A minibinder for a DUF1330 protein, edit by edit

Let us begin with the surface the binder covers. Our target is a DUF1330 domain-containing protein from Actinomycetota, and the site runs from a helix, across a glycine-containing loop, onto neighbouring strands. It mixes nonpolar side chains with polar groups and exposed backbone.

Here is the target, possibly one domain of the full protein: MDIQQTEKIEEIEMSVYFVVQEQVNDQDGLERYMKAASASSLGRGRAIIVDNNVTAVEGDWHGSRLVVLEFDDDEAFREWYDSPEYQEALPLRLSSTDSRAVLAKGLR

And here is the starting minibinder, 67 residues long: SPVFERLNPFMAVFAIYVIEQGVDDEEIIDYVIDYLEEYLEVVDDPRAEELYRRLLELRERVRRENQ

Every structure and every gain or loss in binding here is a computed prediction, unchecked by experiment. A script makes each mutant from the best design so far, which we call the parent, and we compare the two.

Mutant 1. We start with p.Gln21Lys, in the binder's first helix, where the glutamine only grazes target Gln27 and Asn52. The mutant ranks about level with the parent, which stays. Lysine rests against target Asn52, while binder Arg6 loses its contacts with target Gly43 and Arg44. Perhaps the gain and the losses offset each other.

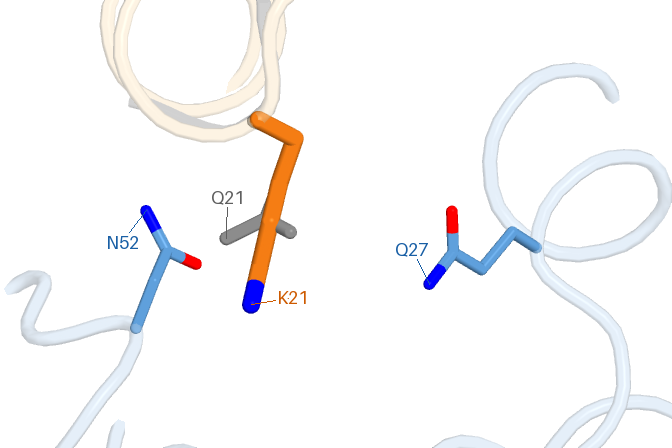
The p.Gln21Lys edit, with the old side chain in gray, the new one in orange, and target Gln27 and Asn52 in blue. Here and below, any dashes link polar atoms that lie close in one sampled model; only those that persist from model to model count as bonds in the text.

Mutant 2. One helical turn back, p.Tyr17Arg replaces a ring that lies against target Leu30 and Met34. This one ranks worse. No reliable bound structure emerges, so we can only infer that a charged side chain suits this nonpolar patch poorly.

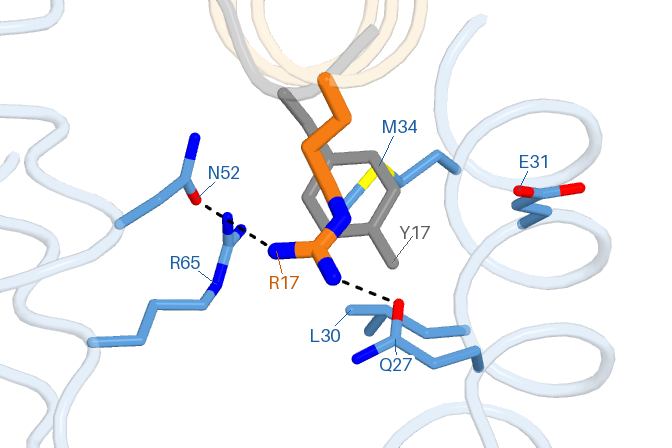
The p.Tyr17Arg edit beside target Leu30, Glu31 and Met34.

Mutant 3. Now consider a pair in the same helix, p.Phe10Leu/p.Glu20Pro. The phenylalanine nestles among target Ala37, Leu42, Trp80 and Tyr86, and the glutamate hydrogen-bonds to target Asn52. The pair ranks worse, and its placement on the target is uncertain. Proline tends to disrupt helices, which makes it a suspect, but this mutant cannot separate the edits.

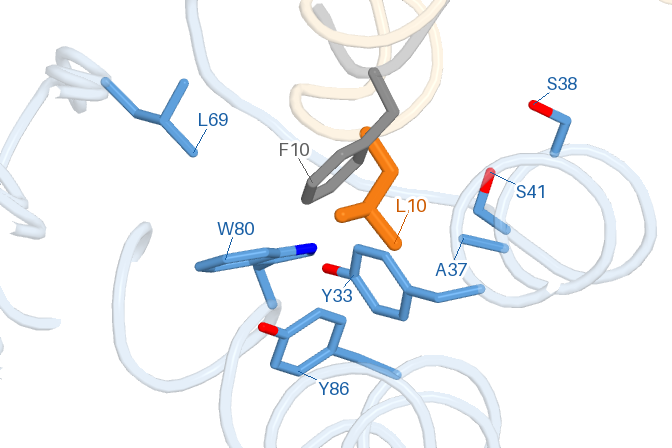
The p.Phe10Leu edit near target Ala37, Trp80 and Tyr86.

Mutant 4. With p.Val13Ile, we add one carbon to a first-helix side chain that touches target Val50. It ranks better and becomes the parent. Isoleucine keeps that contact and also reaches target Ala47, so it probably fills the nonpolar space over the strand more completely.

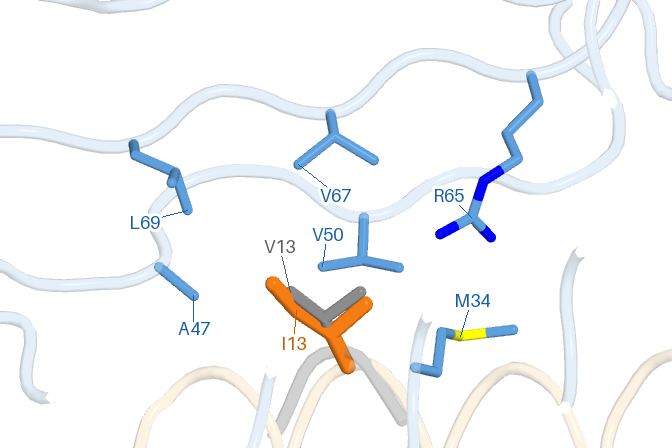
The p.Val13Ile edit facing target Ala47 and Val50.

Mutant 5. Next comes p.Phe10Leu/p.Phe14Val. In our new parent, binder Phe10 meets target Ala37, Ser38, Leu42, Trp80 and Tyr86, while binder Phe14 lies along the target helix at Glu31, Met34 and Lys35. The ranking hardly moves, and we keep the parent. Leucine touches target Ser38 and Leu42, and valine only Met34. Elsewhere, binder Asn8 loses a hydrogen bond, but binder Glu27 forms a salt bridge with target Lys35, and binder Pro9 and Ile28 reach target Ala47 and Glu31, respectively. Those gains may compensate for the smaller side chains.

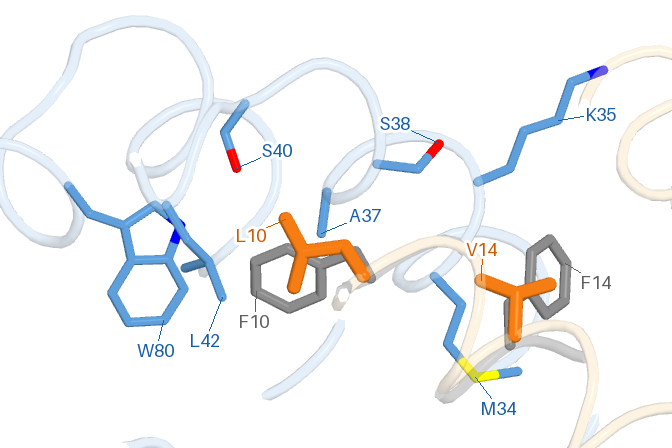
The p.Phe10Leu/p.Phe14Val edits with target Met34, Lys35, Ser38 and Leu42.

Mutant 6. What about p.Phe10Ala, which swaps the ring between target Leu42 and Trp80 for a methyl group? It ranks worse than the parent. Alanine reaches only target Ala37, presumably leaving much of this pocket empty.

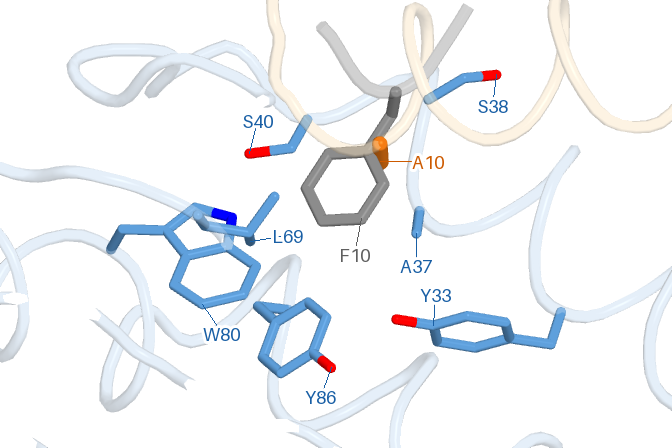
The p.Phe10Ala edit with target Ala37, Ser38 and Trp80.

Mutant 7. Toward the end of the first helix, we have p.Glu20Gln/p.Gln21Thr. The old glutamate hydrogen-bonds to target Asn52, and the old glutamine just brushes target Gln27 and Asn52. This mutant ranks far better, so both edits go forward alongside Ile13. Binder Gln20 sits against target Asn52, bonding to it and to the backbone at Val50 and Asn52. Binder Thr21 and Tyr17 also touch that asparagine, and the tyrosine gains a hydrogen bond to target Glu31. Unlike glutamate, glutamine can donate hydrogen bonds as well as accept them, which plausibly suits exposed backbone. Still, the edits arrive together, and the credit belongs to the pair.

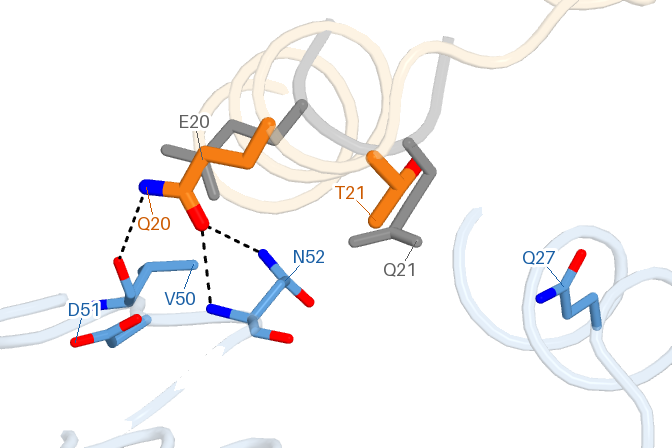
The p.Glu20Gln/p.Gln21Thr edits beside target Gln27, Val50 and Asn52.

Mutant 8. With p.Phe10His, we exchange the ring that now contacts target Ala37, Ser38, Leu42 and Trp80. The result ranks worse. Histidine hydrogen-bonds to target Trp80 but leaves Leu42, and binder Arg6 loses its bonds to the target loop. A new hydrogen bond apparently does not repay the cost of putting a polar ring in a largely nonpolar pocket.

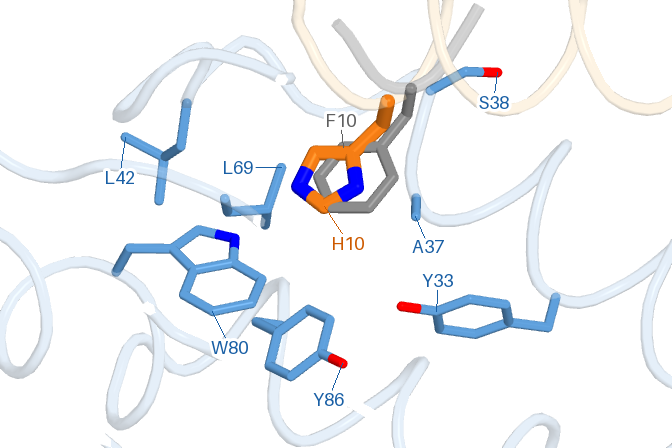
The p.Phe10His edit among target Ala37, Ser38, Leu42 and Trp80.

Mutant 9. In the loop before the binder's first helix, p.Asn8Asp changes a residue that hydrogen-bonds to the backbone of target Ser38. The mutant ranks far worse. Aspartate scarcely reaches that serine, and the bonds from binder Arg6 to target Gly45 and from binder Tyr17 to target Glu31 disappear. The shape is nearly unchanged, so the likely problem is trading a hydrogen-bond donor for a negative charge.

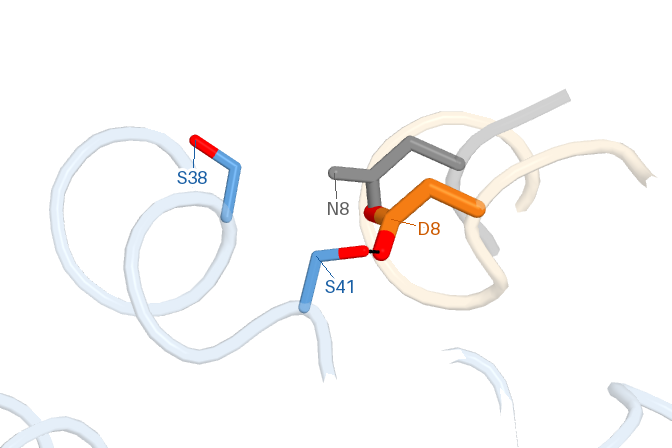
The p.Asn8Asp edit next to target Ser38 and Ser41.

Mutant 10. Now take p.Tyr17Glu/p.Gln20Lys. The tyrosine covers target Leu30, Met34 and Asn52 and bonds to Glu31, while the glutamine bonds to target Val50 and Asn52. Together the edits rank far worse, with no dependable structure to inspect. Glutamate may be repelled by target Glu31, and lysine cannot reproduce an amide's bonding pattern, but we cannot apportion the loss.

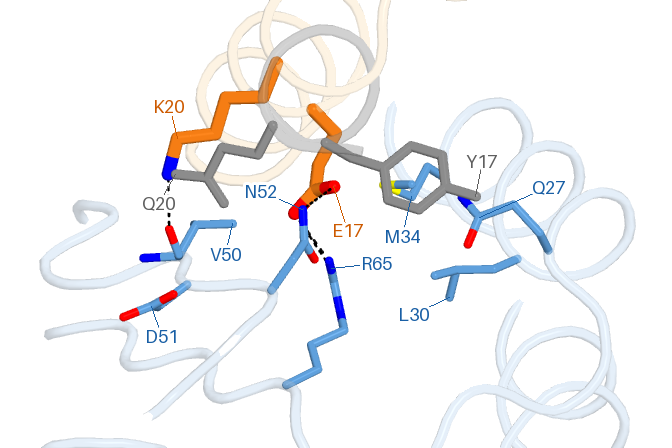
The p.Tyr17Glu/p.Gln20Lys edits with target Leu30, Met34, Val50 and Asn52.

Mutant 11. In p.Arg6Pro/p.Pro9Ala, we replace a loop arginine that bonds to the backbone of target Gly43 and Gly45, and a proline at the helix start that touches target Leu42. This combination ranks far worse. The new proline makes no lasting target contact, while alanine still touches Leu42. Lost hydrogen bonds or altered backbone geometry could each be responsible.

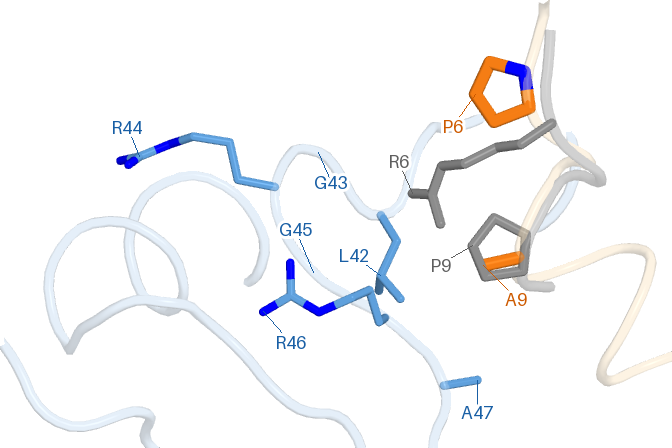
The p.Arg6Pro/p.Pro9Ala edits along target Leu42, Gly43 and Gly45.

Mutant 12. Midway along the helix, p.Ile13Asn/p.Ile16Thr changes two isoleucines that lean on target Val50, the first also on Ala47. Against the parent, it ranks far worse. Both new residues still touch Val50, and the asparagine bonds to target Arg65, but the Ala47 contact goes, as do binder Arg6's bonds to the target loop. Polar groups are probably poor partners for this nonpolar strand surface, though neither edit is tested alone.

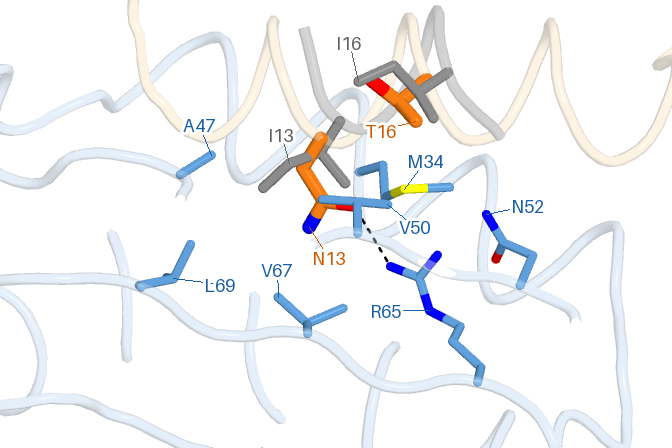
The p.Ile13Asn/p.Ile16Thr edits near target Ala47, Val50 and Arg65.

Mutant 13. With p.Ile13Phe, an aromatic ring takes the isoleucine's place over target Ala47 and Val50. It ranks far worse. Notice that the ring keeps those contacts and even adds target Val67 and Leu69. However, binder Arg6 and Tyr17 lose their hydrogen bonds to the target, suggesting that the extra bulk shifts how the helix sits.

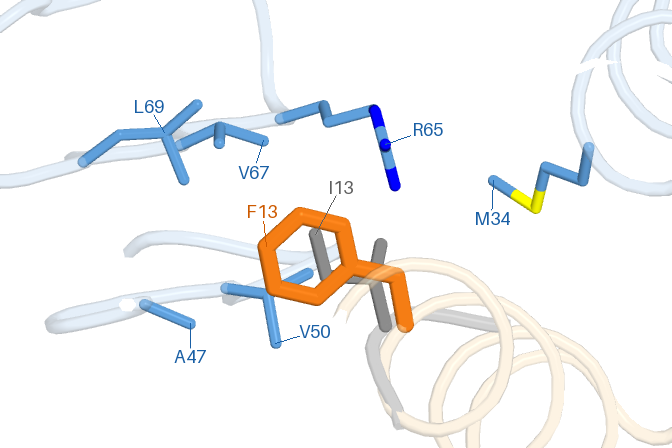
The p.Ile13Phe edit with target Ala47, Val50, Val67 and Leu69.

Mutant 14. The pair p.Ile13Met/p.Gln20Tyr alters that same contact with target Ala47 and Val50, plus the amide bonded to target Val50 and Asn52. Here the ranking is far worse. Methionine touches target Val50, Val67 and Leu69 but misses Ala47, and tyrosine rests on Asn52 without hydrogen bonds. Binder Arg6 also releases the target loop. A mismatch in shape and the loss of polar bonds may both contribute.

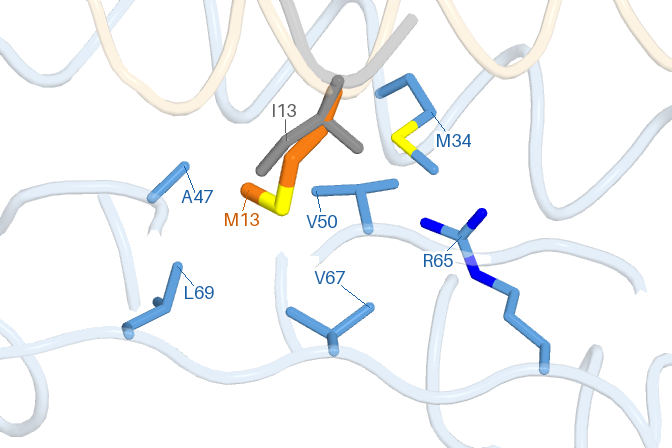
The p.Ile13Met edit facing target Val50, Val67 and Leu69.

Mutant 15. Then we have p.Ile13His, again at the residue that meets target Ala47 and Val50. Histidine ranks far worse, and the binder cannot be placed with confidence. A polar ring probably fits neither the shape nor the chemistry of this spot.

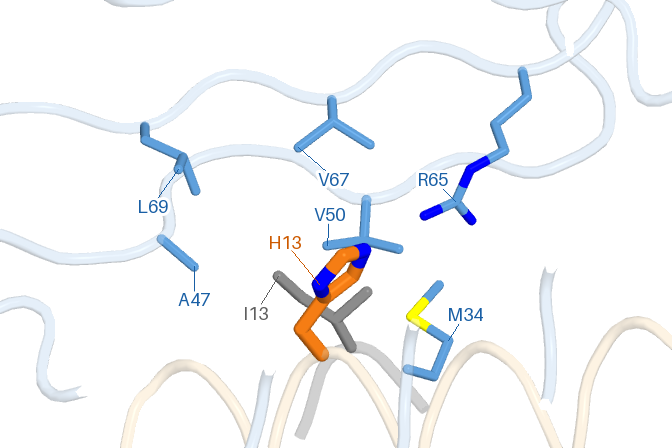
The p.Ile13His edit beside target Ala47, Val50 and Arg65.

Mutant 16. Here p.Pro9Ala appears alone, replacing the proline against target Leu42. It ranks far worse, so this edit suffices for a large drop even with binder Arg6 present. Alanine keeps the Leu42 contact, yet the arginine loses its bonds to target Gly43 and Gly45. Local packing does not explain the result; proline's rigidity may help position the preceding binder loop.

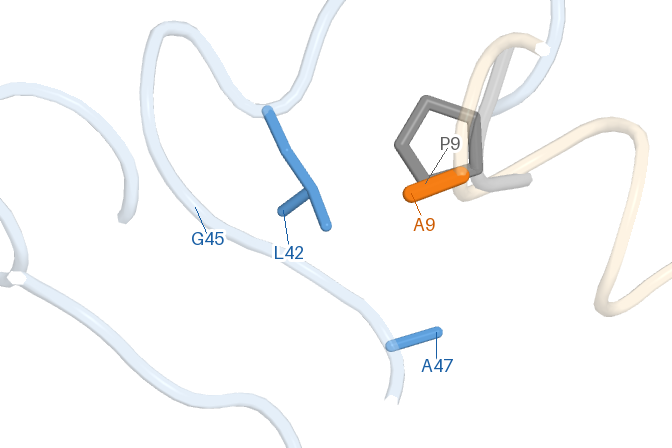
The p.Pro9Ala edit with target Leu42, Gly45 and Ala47.

Mutant 17. Consider p.Phe14Asp/p.Gln20Lys, where the old ring lies on target Glu31, Met34 and Lys35, and the old amide bonds to target Val50 and Asn52. These edits rank far worse and yield no trustworthy bound arrangement. Aspartate seems ill suited to a site beside a methionine and a glutamate, but losing the glutamine could also account for the drop.

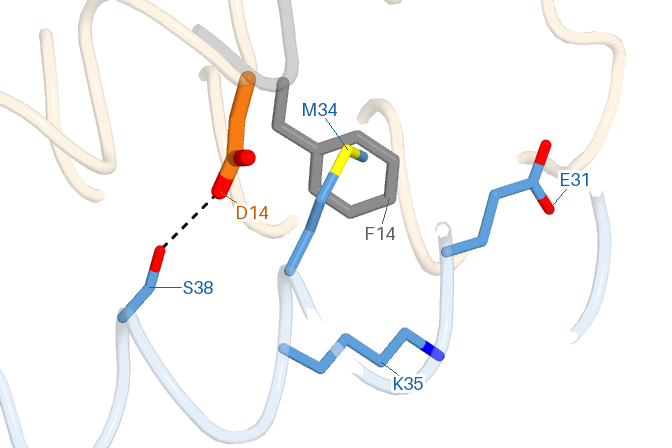
The p.Phe14Asp edit near target Glu31, Met34 and Lys35.

Mutant 18. With p.Gln20Phe, we change only the glutamine that bonds to target Asn52 and the nearby backbone. The mutant ranks far worse. Phenylalanine lies against target Asn52 and Asn53, while binder Ile13 slips off target Ala47 and binder Arg6 loses its loop bonds. Packing alone seems a poor substitute for the amide's hydrogen bonds.

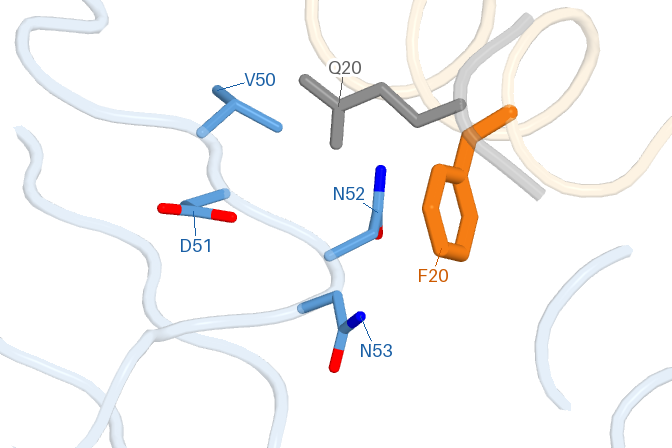
The p.Gln20Phe edit beside target Val50, Asn52 and Asn53.

Mutant 19. In p.Tyr17Met, we replace the ring that touches target Leu30, Glu31, Met34 and Asn52 and hydrogen-bonds to Glu31. Methionine ranks far worse. It touches the same residues, but that hydrogen bond is gone, as are binder Arg6's, although binder Thr21 gains one to target Gln27. Tyrosine's flat ring, its hydroxyl or both probably help seat the helix.

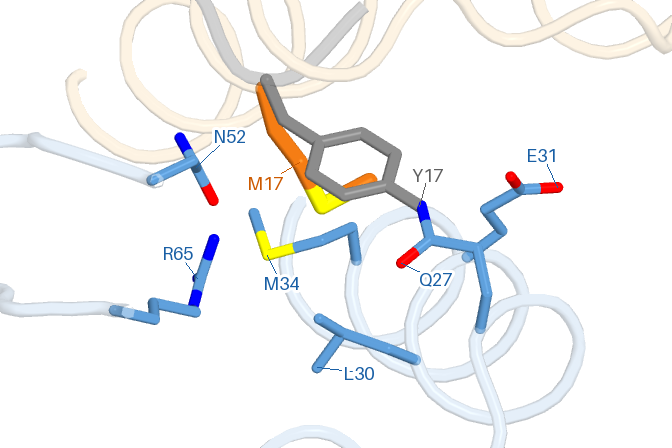
The p.Tyr17Met edit among target Leu30, Glu31, Met34 and Asn52.

So our best design overall is mutant 7, which carries p.Val13Ile/p.Glu20Gln/p.Gln21Thr. It ranks far better than the start in predicted binding, and its interface is modelled with confidence.

Here is its sequence: SPVFERLNPFMAIFAIYVIQTGVDDEEIIDYVIDYLEEYLEVVDDPRAEELYRRLLELRERVRRENQ

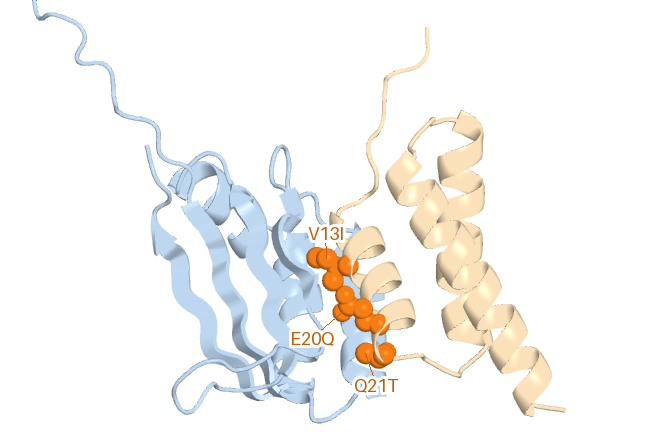
The whole final complex, with the target in pale blue, the binder in pale orange, and the side chains changed by p.Val13Ile/p.Glu20Gln/p.Gln21Thr as orange spheres.

What, then, does this target want? The predictions favor a helix with a closely fitted nonpolar face and hydrogen bonds at either end. Binder position 10 calls for a sizeable nonpolar side chain: phenylalanine outranks alanine and histidine, while leucine holds level when paired with valine at 14. Position 13 favors isoleucine over smaller, bulkier or polar alternatives. Binder Phe14 and Ile16 complete this face, although neither is changed alone.

At one end, the predictions favor binder Asn8, bonded to target backbone, and Pro9 to start the helix. Binder Arg6 often loses its bonds in mutants that rank worse, but its own contribution is never isolated. At the other end, they favor binder Tyr17 against target Glu31 and Met34, and binder Gln20, accompanied by Thr21, at target Asn52. They disfavor charge at binder positions 8 and 17, polar side chains on the nonpolar face, and bulk that adds local contacts at the expense of the surrounding hydrogen bonds.